Nanobody substitutions against a Pseudoalteromonas thioester dehydrase

An aspartate stands out at this site on the Pseudoalteromonas thioester dehydrase, a negative charge among the valines and leucine of a helix. Nearby lie a strand and largely hydrophobic loops.

Target sequence: MKKLIKTQPDLLTYEKIDHSYTLSLLVPHDLDYFKGHFTDGPILAGVVQLDWAVAAICKYYNVQQPVKNVEVLKFQVVITPGIKIELLLQQKAENKYTFSYHSAKGQHASGRIIFDSLINE

Starting nanobody: QVQLVESGGALVQPGGSLRLSCAASGFTSRISLMRWYRQAPGKEREWVAAIFTRRGIPTYEDSVKGRFTISRDDARNTVYLQMNSLKPEDTAVYYCAANRDFFGIDVYSASSVDHWGQGTQVTVSS

Numbering is sequential along each chain and follows no antibody scheme. All structures and binding effects come from evaluating modelled interfaces, not from measurement. Each design makes substitutions in the incumbent, the best nanobody so far, and these carry forward only if it takes the incumbent's place.

Problem 1. In the binder's CDR2, P58 lies against target V67 and K68; in CDR3, F103 contacts target F38, I43 and A45. What does P58I+F103I do?

Solution. Computed binding goes down sharply. No reliable bound arrangement emerges, so contacts cannot explain the loss.

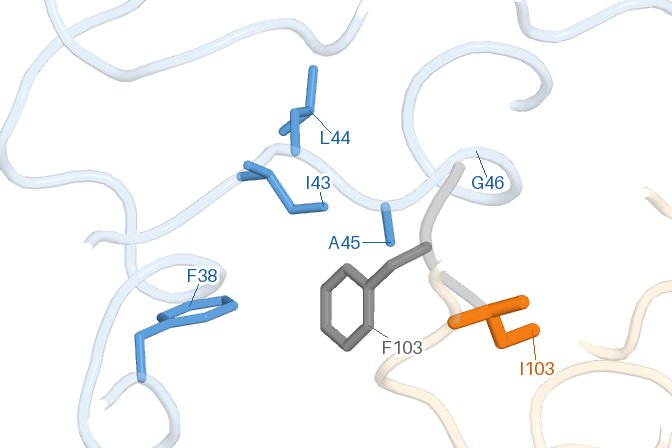
F103I laid onto the earlier pose near target F38, I43 and A45, with the old side chain gray, the new orange and the target blue. Here and below, any dashes link polar atoms that lie close in one sampled model; the description keeps to bonds found in a majority of the models.

Problem 2. Binder F103 rests on that same patch, while S112 has no lasting contact. How does F103Q+S112T fare?

Solution. It is predicted to improve binding and becomes the incumbent. Q103 only grazes the patch, and binder G104 gains a backbone hydrogen bond with target G46. Replacing the ring with a flexible, polar chain may let CDR3 settle differently, though neither substitution is isolated.

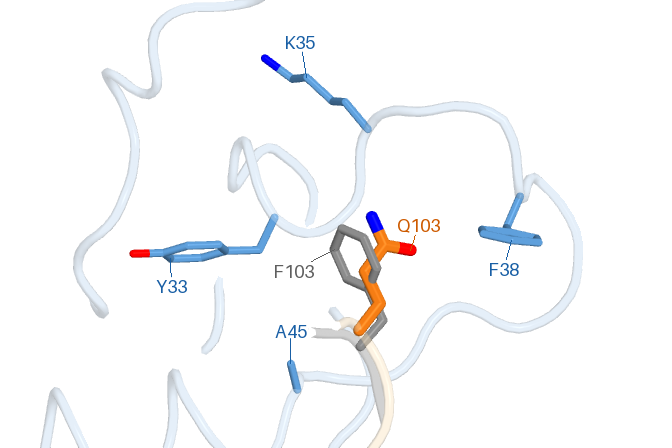
F103Q near target Y33, F38 and A45, with the old binder laid onto the new pose.

Problem 3. Binder I105 and V107, in CDR3, both touch target F75. What follows from I105G+V107F?

Solution. This better predicted binder takes over as incumbent. G105 hardly meets target F75, while F107 covers both L73 and F75. Glycine may make room for the ring to lie across this hydrophobic loop.

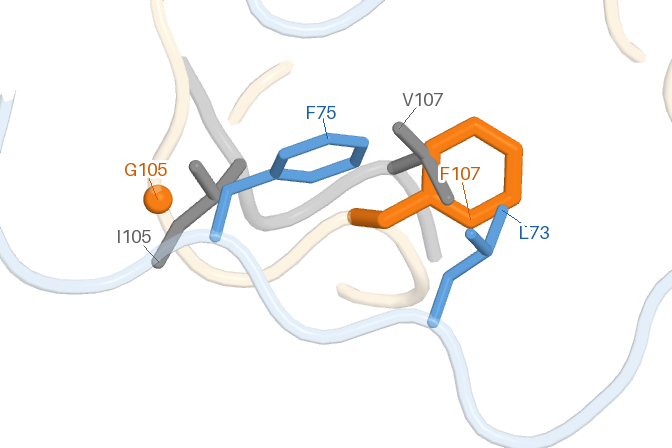
I105G+V107F beside target L73 and F75, with the old binder laid onto the new pose.

Problem 4. In CDR2, F52 contacts target V47, L50 and L73, and I57 contacts target L50, V54 and V67. What does F52V+I57F do?

Solution. It is predicted to impair binding severely. V52 falls short of target L73, while F57 finds no new partners. The shortened side chain probably leaves hydrophobic surface uncovered.

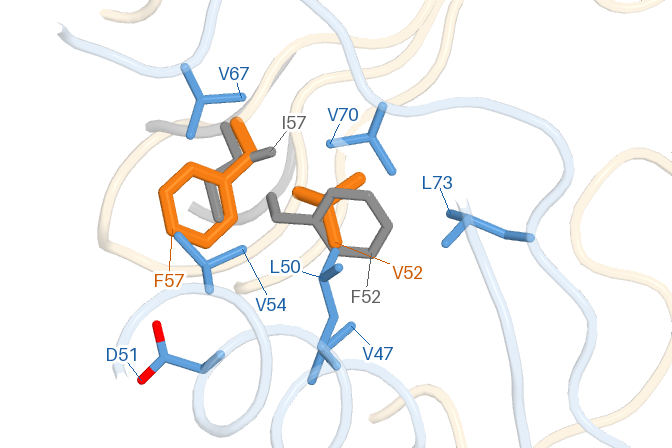
F52V+I57F among target V47, L50, V54, V67 and L73.

Problem 5. Binder G105 skims target F75, and F107 covers target L73 and F75. How does G105Q+F107Y compare?

Solution. It is a much poorer predicted binder. Q105 now presses on target F75, while Y107 leaves that ring and hydrogen-bonds to the L73 backbone. Binder F102 loses its backbone bond to target G46, suggesting that the added bulk displaces CDR3.

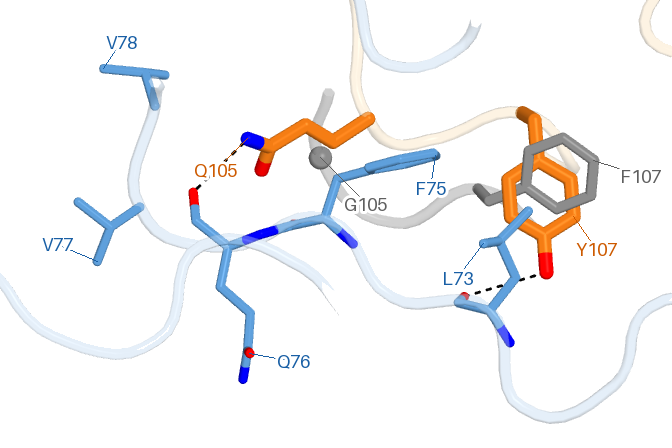
G105Q+F107Y near target L73, F75 and V78.

Problem 6. In CDR2, R54 lightly touches target L4, Y33 and D51, and P58 shares a backbone hydrogen bond with target V70. What about R54M+P58S?

Solution. Computed binding goes down. M54 settles against target Y33 and D51, but S58 loses the backbone bond and the packing on target V67. Proline's rigidity may hold this segment against the target strand.

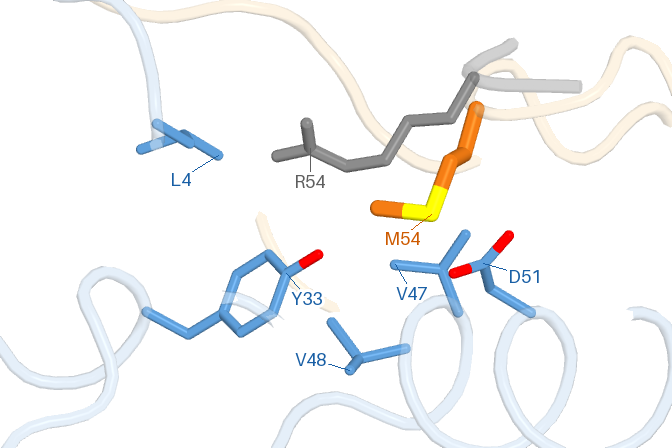
R54M near target Y33, V47, V48 and D51.

Problem 7. Binder I57 sits on target L50, V54 and V67, while G104 brushes target F75. What does I57L+G104L do?

Solution. The pair is predicted to be strongly deleterious. L57 adds target V70 and L104 spans target F75 to V78, but hydrogen bonds from binder Y60 to target N69 and binder Y108 to target V72 disappear. The extra packing may come at the cost of alignment along the strand.

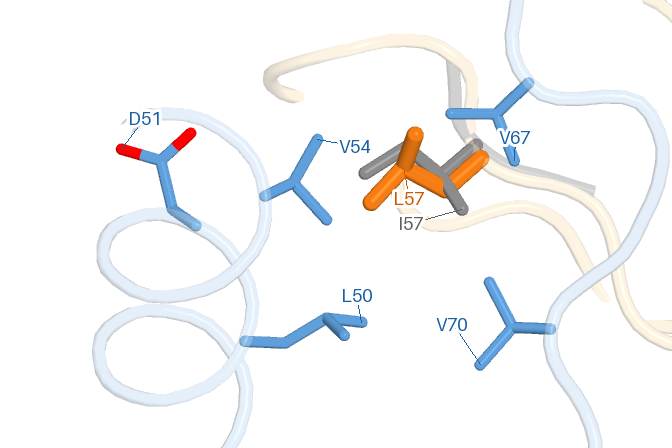
I57L among target L50, V54, V67 and V70.

Problem 8. Binder G105 scarcely reaches target F75, and T112 has no regular partner. How does G105F+T112S fare?

Solution. Computed binding falls steeply. F105 contacts target I43, G46, F75 and V78, while binder F102 loses its hold on G46 and F75. The two binder rings probably compete for space.

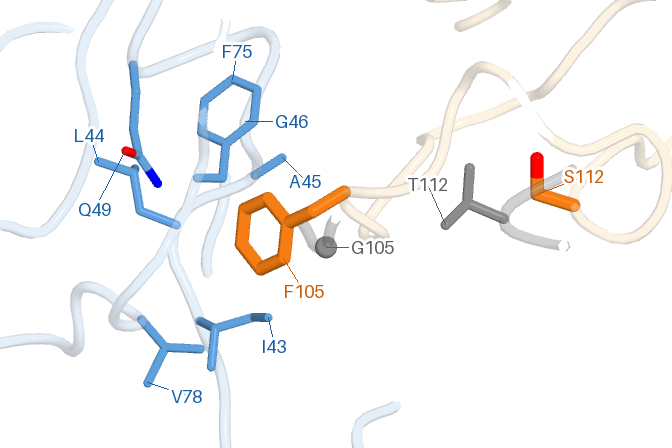
G105F+T112S, with target I43, G46, F75 and V78.

Problem 9. Binder F102 bonds to the target G46 backbone and leans on F75; F107 contacts target L73 and F75. What follows from F102R+F107I?

Solution. The design is a far poorer predicted binder. I107 keeps both partners, but R102 merely grazes target A45. A charged chain seems ill suited to this nonpolar spot.

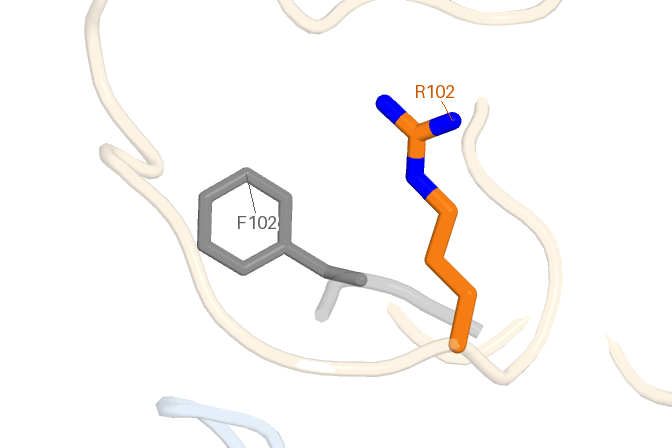
F102R, with the old binder laid onto the new pose and no target residue close enough to draw.

Problem 10. In CDR2, R55 forms a salt bridge with target D51, while binder F102 engages target G46 and F75. What does R55N+F102Y do?

Solution. It is predicted to impair binding greatly. N55 offers target D51 only a neutral hydrogen bond, and Y102 keeps target F75 but loses the G46 bond. Either loss could be responsible.

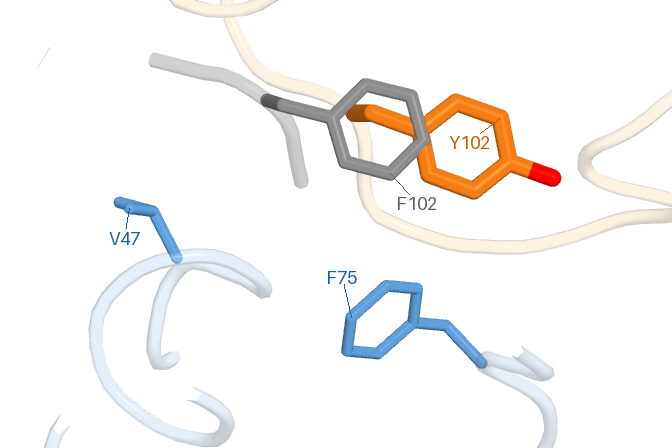
F102Y beside target V47 and F75.

Problem 11. Binder P58 lies along target V67, K68 and V70, and G105 just reaches target F75. How does P58R+G105W compare?

Solution. Computed binding drops heavily, and the model settles on no dependable pose. Lost rigidity at 58 and crowding at 105 are plausible, but there are no contacts to confirm either.

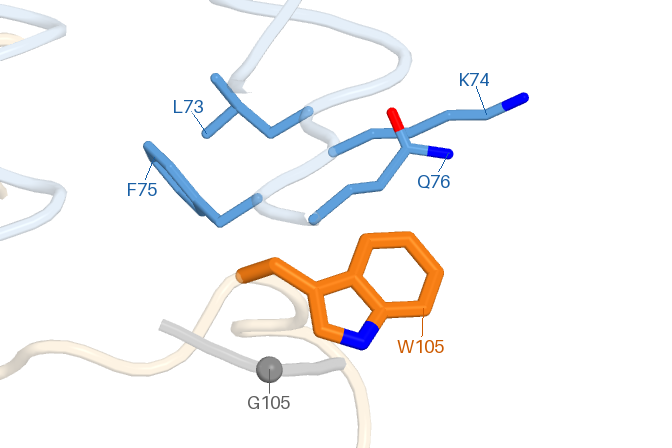
G105W laid onto the earlier pose near target L73, K74, F75 and Q76.

Problem 12. Binder F52 covers target V47, L50 and L73, and F102 meets target G46 and F75. What about F52M+F102N?

Solution. The pair is predicted to be deleterious. M52 trades target L73 for D51; N102 adds hydrogen bonds to the target G46 and V47 backbone but leaves F75. The new bonds apparently do not repay the lost aromatic packing.

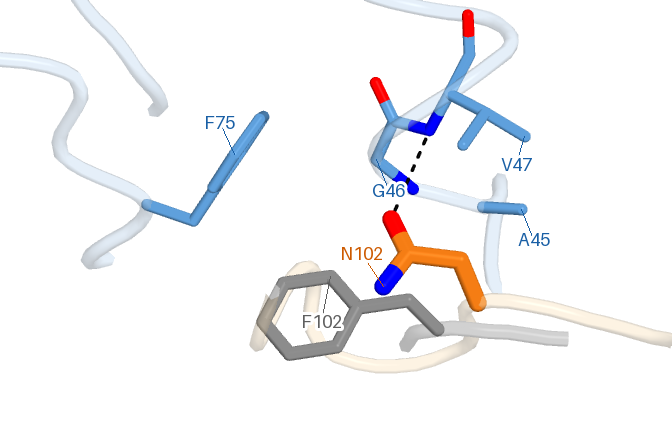
F102N near target G46, V47 and F75.

Problem 13. In CDR3, Y108 hydrogen-bonds to the backbone of target V72 and L73, while F102 holds target G46 and F75. What does F102D+Y108H do?

Solution. Computed binding goes far down. D102 only brushes target H37 and A45, and H108 loses both hydrogen bonds. Aspartate is probably costly to bury here, and histidine may lack tyrosine's reach.

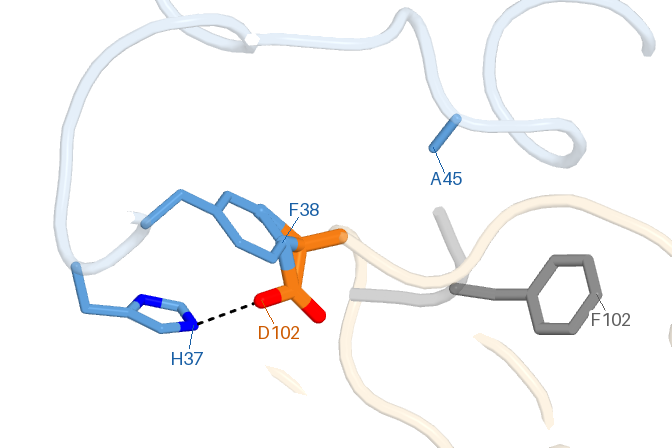
F102D near target H37, F38 and A45, with the old binder laid onto the new pose.

Problem 14. Binder Q103 skims target I43 to G46, and Y108 bonds to target V72 and L73. How does Q103V+Y108M fare?

Solution. It is a much poorer predicted binder. V103 rests on target I43, but M108 has no lasting contact. Losing the tyrosine's hydroxyl and ring is a likely cause, though valine may contribute.

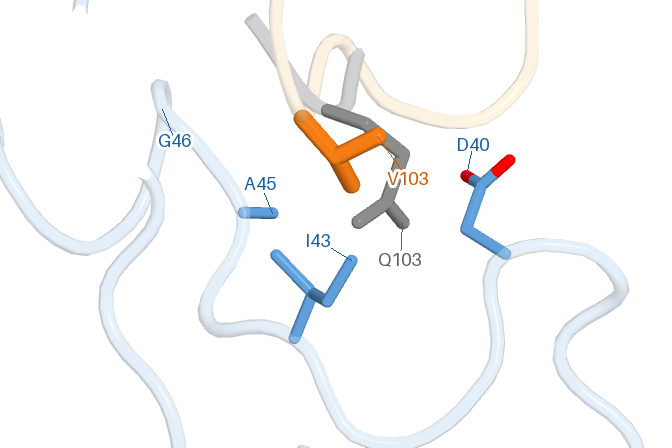
Q103V near target D40, I43, A45 and G46.

Problem 15. Binder I57 contacts target L50, V54 and V67, and T59 hydrogen-bonds to the target V70 backbone. What follows from I57W+T59N?

Solution. The substitutions are predicted to be highly deleterious. W57 adds target D51, but N59 loses the hydrogen bond and binder Y60 leaves target N69. The bulky ring may lever this segment off the strand, or asparagine may fit poorly.

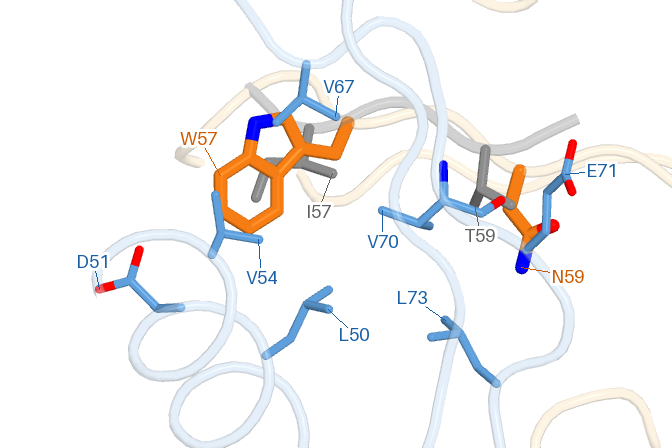
I57W+T59N among target L50, D51, V54, V67 and V70.

Problem 16. Binder R54 grazes target L4, Y33 and D51, and G104 grazes target F75. What does R54L+G104L do?

Solution. Computed binding goes up, giving a new incumbent. L54 nestles against target V47, V48 and D51, and L104 against target Q76, V77 and V78. Both leucines plausibly cover underused hydrophobic surface, and this time the hydrogen bonds of binder Y60 and Y108 survive. The loss in design 7, which shares G104L, may therefore stem from I57L.

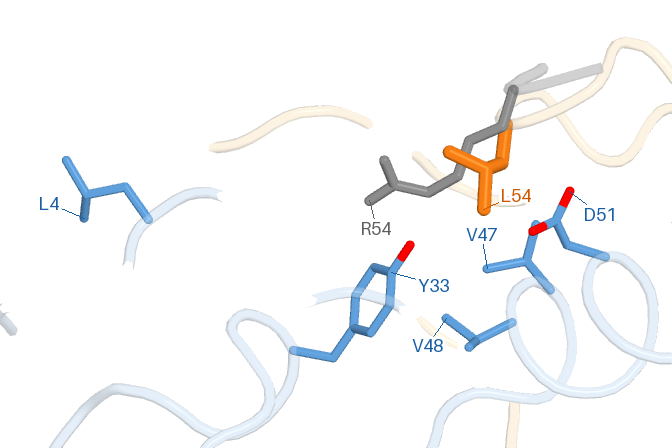
R54L near target Y33, V47, V48 and D51.

Problem 17. Binder F102 engages target G46 and F75, and Q103 now rests on target I43 and A45. How does F102Y+Q103F compare?

Solution. It is predicted to impair binding substantially. Y102 moves to target I43, A45 and V78, F103 takes target F75, and binder Y108 loses target L73. The exchange of partners suggests an unfavorable rearrangement of CDR3.

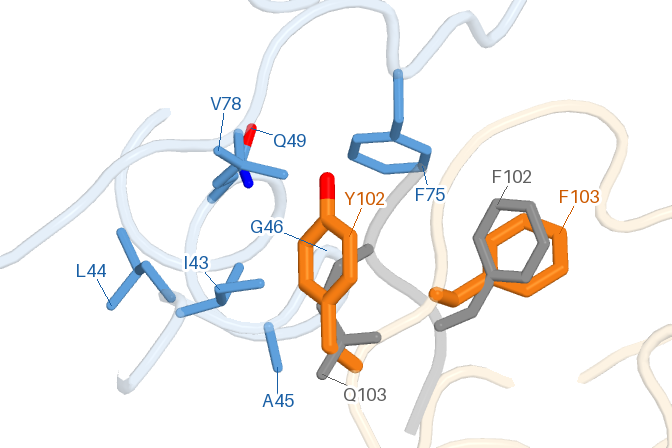
F102Y+Q103F among target I43, A45, F75 and V78.

The best overall is design 16, a far better predicted binder than the start, carrying R54L+F103Q+G104L+I105G+V107F+S112T.

Final sequence: QVQLVESGGALVQPGGSLRLSCAASGFTSRISLMRWYRQAPGKEREWVAAIFTLRGIPTYEDSVKGRFTISRDDARNTVYLQMNSLKPEDTAVYYCAANRDFQLGDFYSASTVDHWGQGTQVTVSS

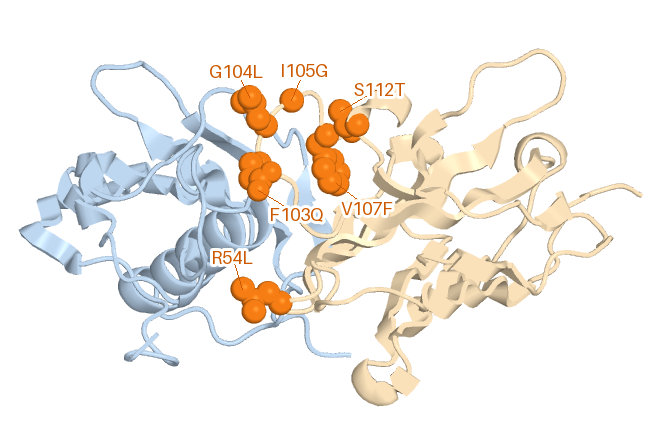
The final complex, with the target pale blue, the binder pale orange and side chains that differ from the start as orange spheres.

Because the substitutions come in pairs, preferences at single positions are inferences. Against the target helix, the predictions favor hydrophobic binder residues, an aromatic F52 with aliphatic L54 and I57, plus a positive R55 to pair with target D51. Along the target strand, they favor keeping binder P58, T59 and Y60, which hydrogen-bond to target V70 and N69.

In CDR3, they favor phenylalanines at 102 and 107 for target F75 and L73, a polar glutamine at 103, leucine at 104 for target V77 and V78, and tyrosine at 108 to reach the target backbone. Glycine suits 105, where it ends up sharing a backbone hydrogen bond with target F75. The predictions disfavor bulk at 105, rings at 57, charged or polar groups at 102, and extra packing gained at the expense of hydrogen bonds to the target backbone.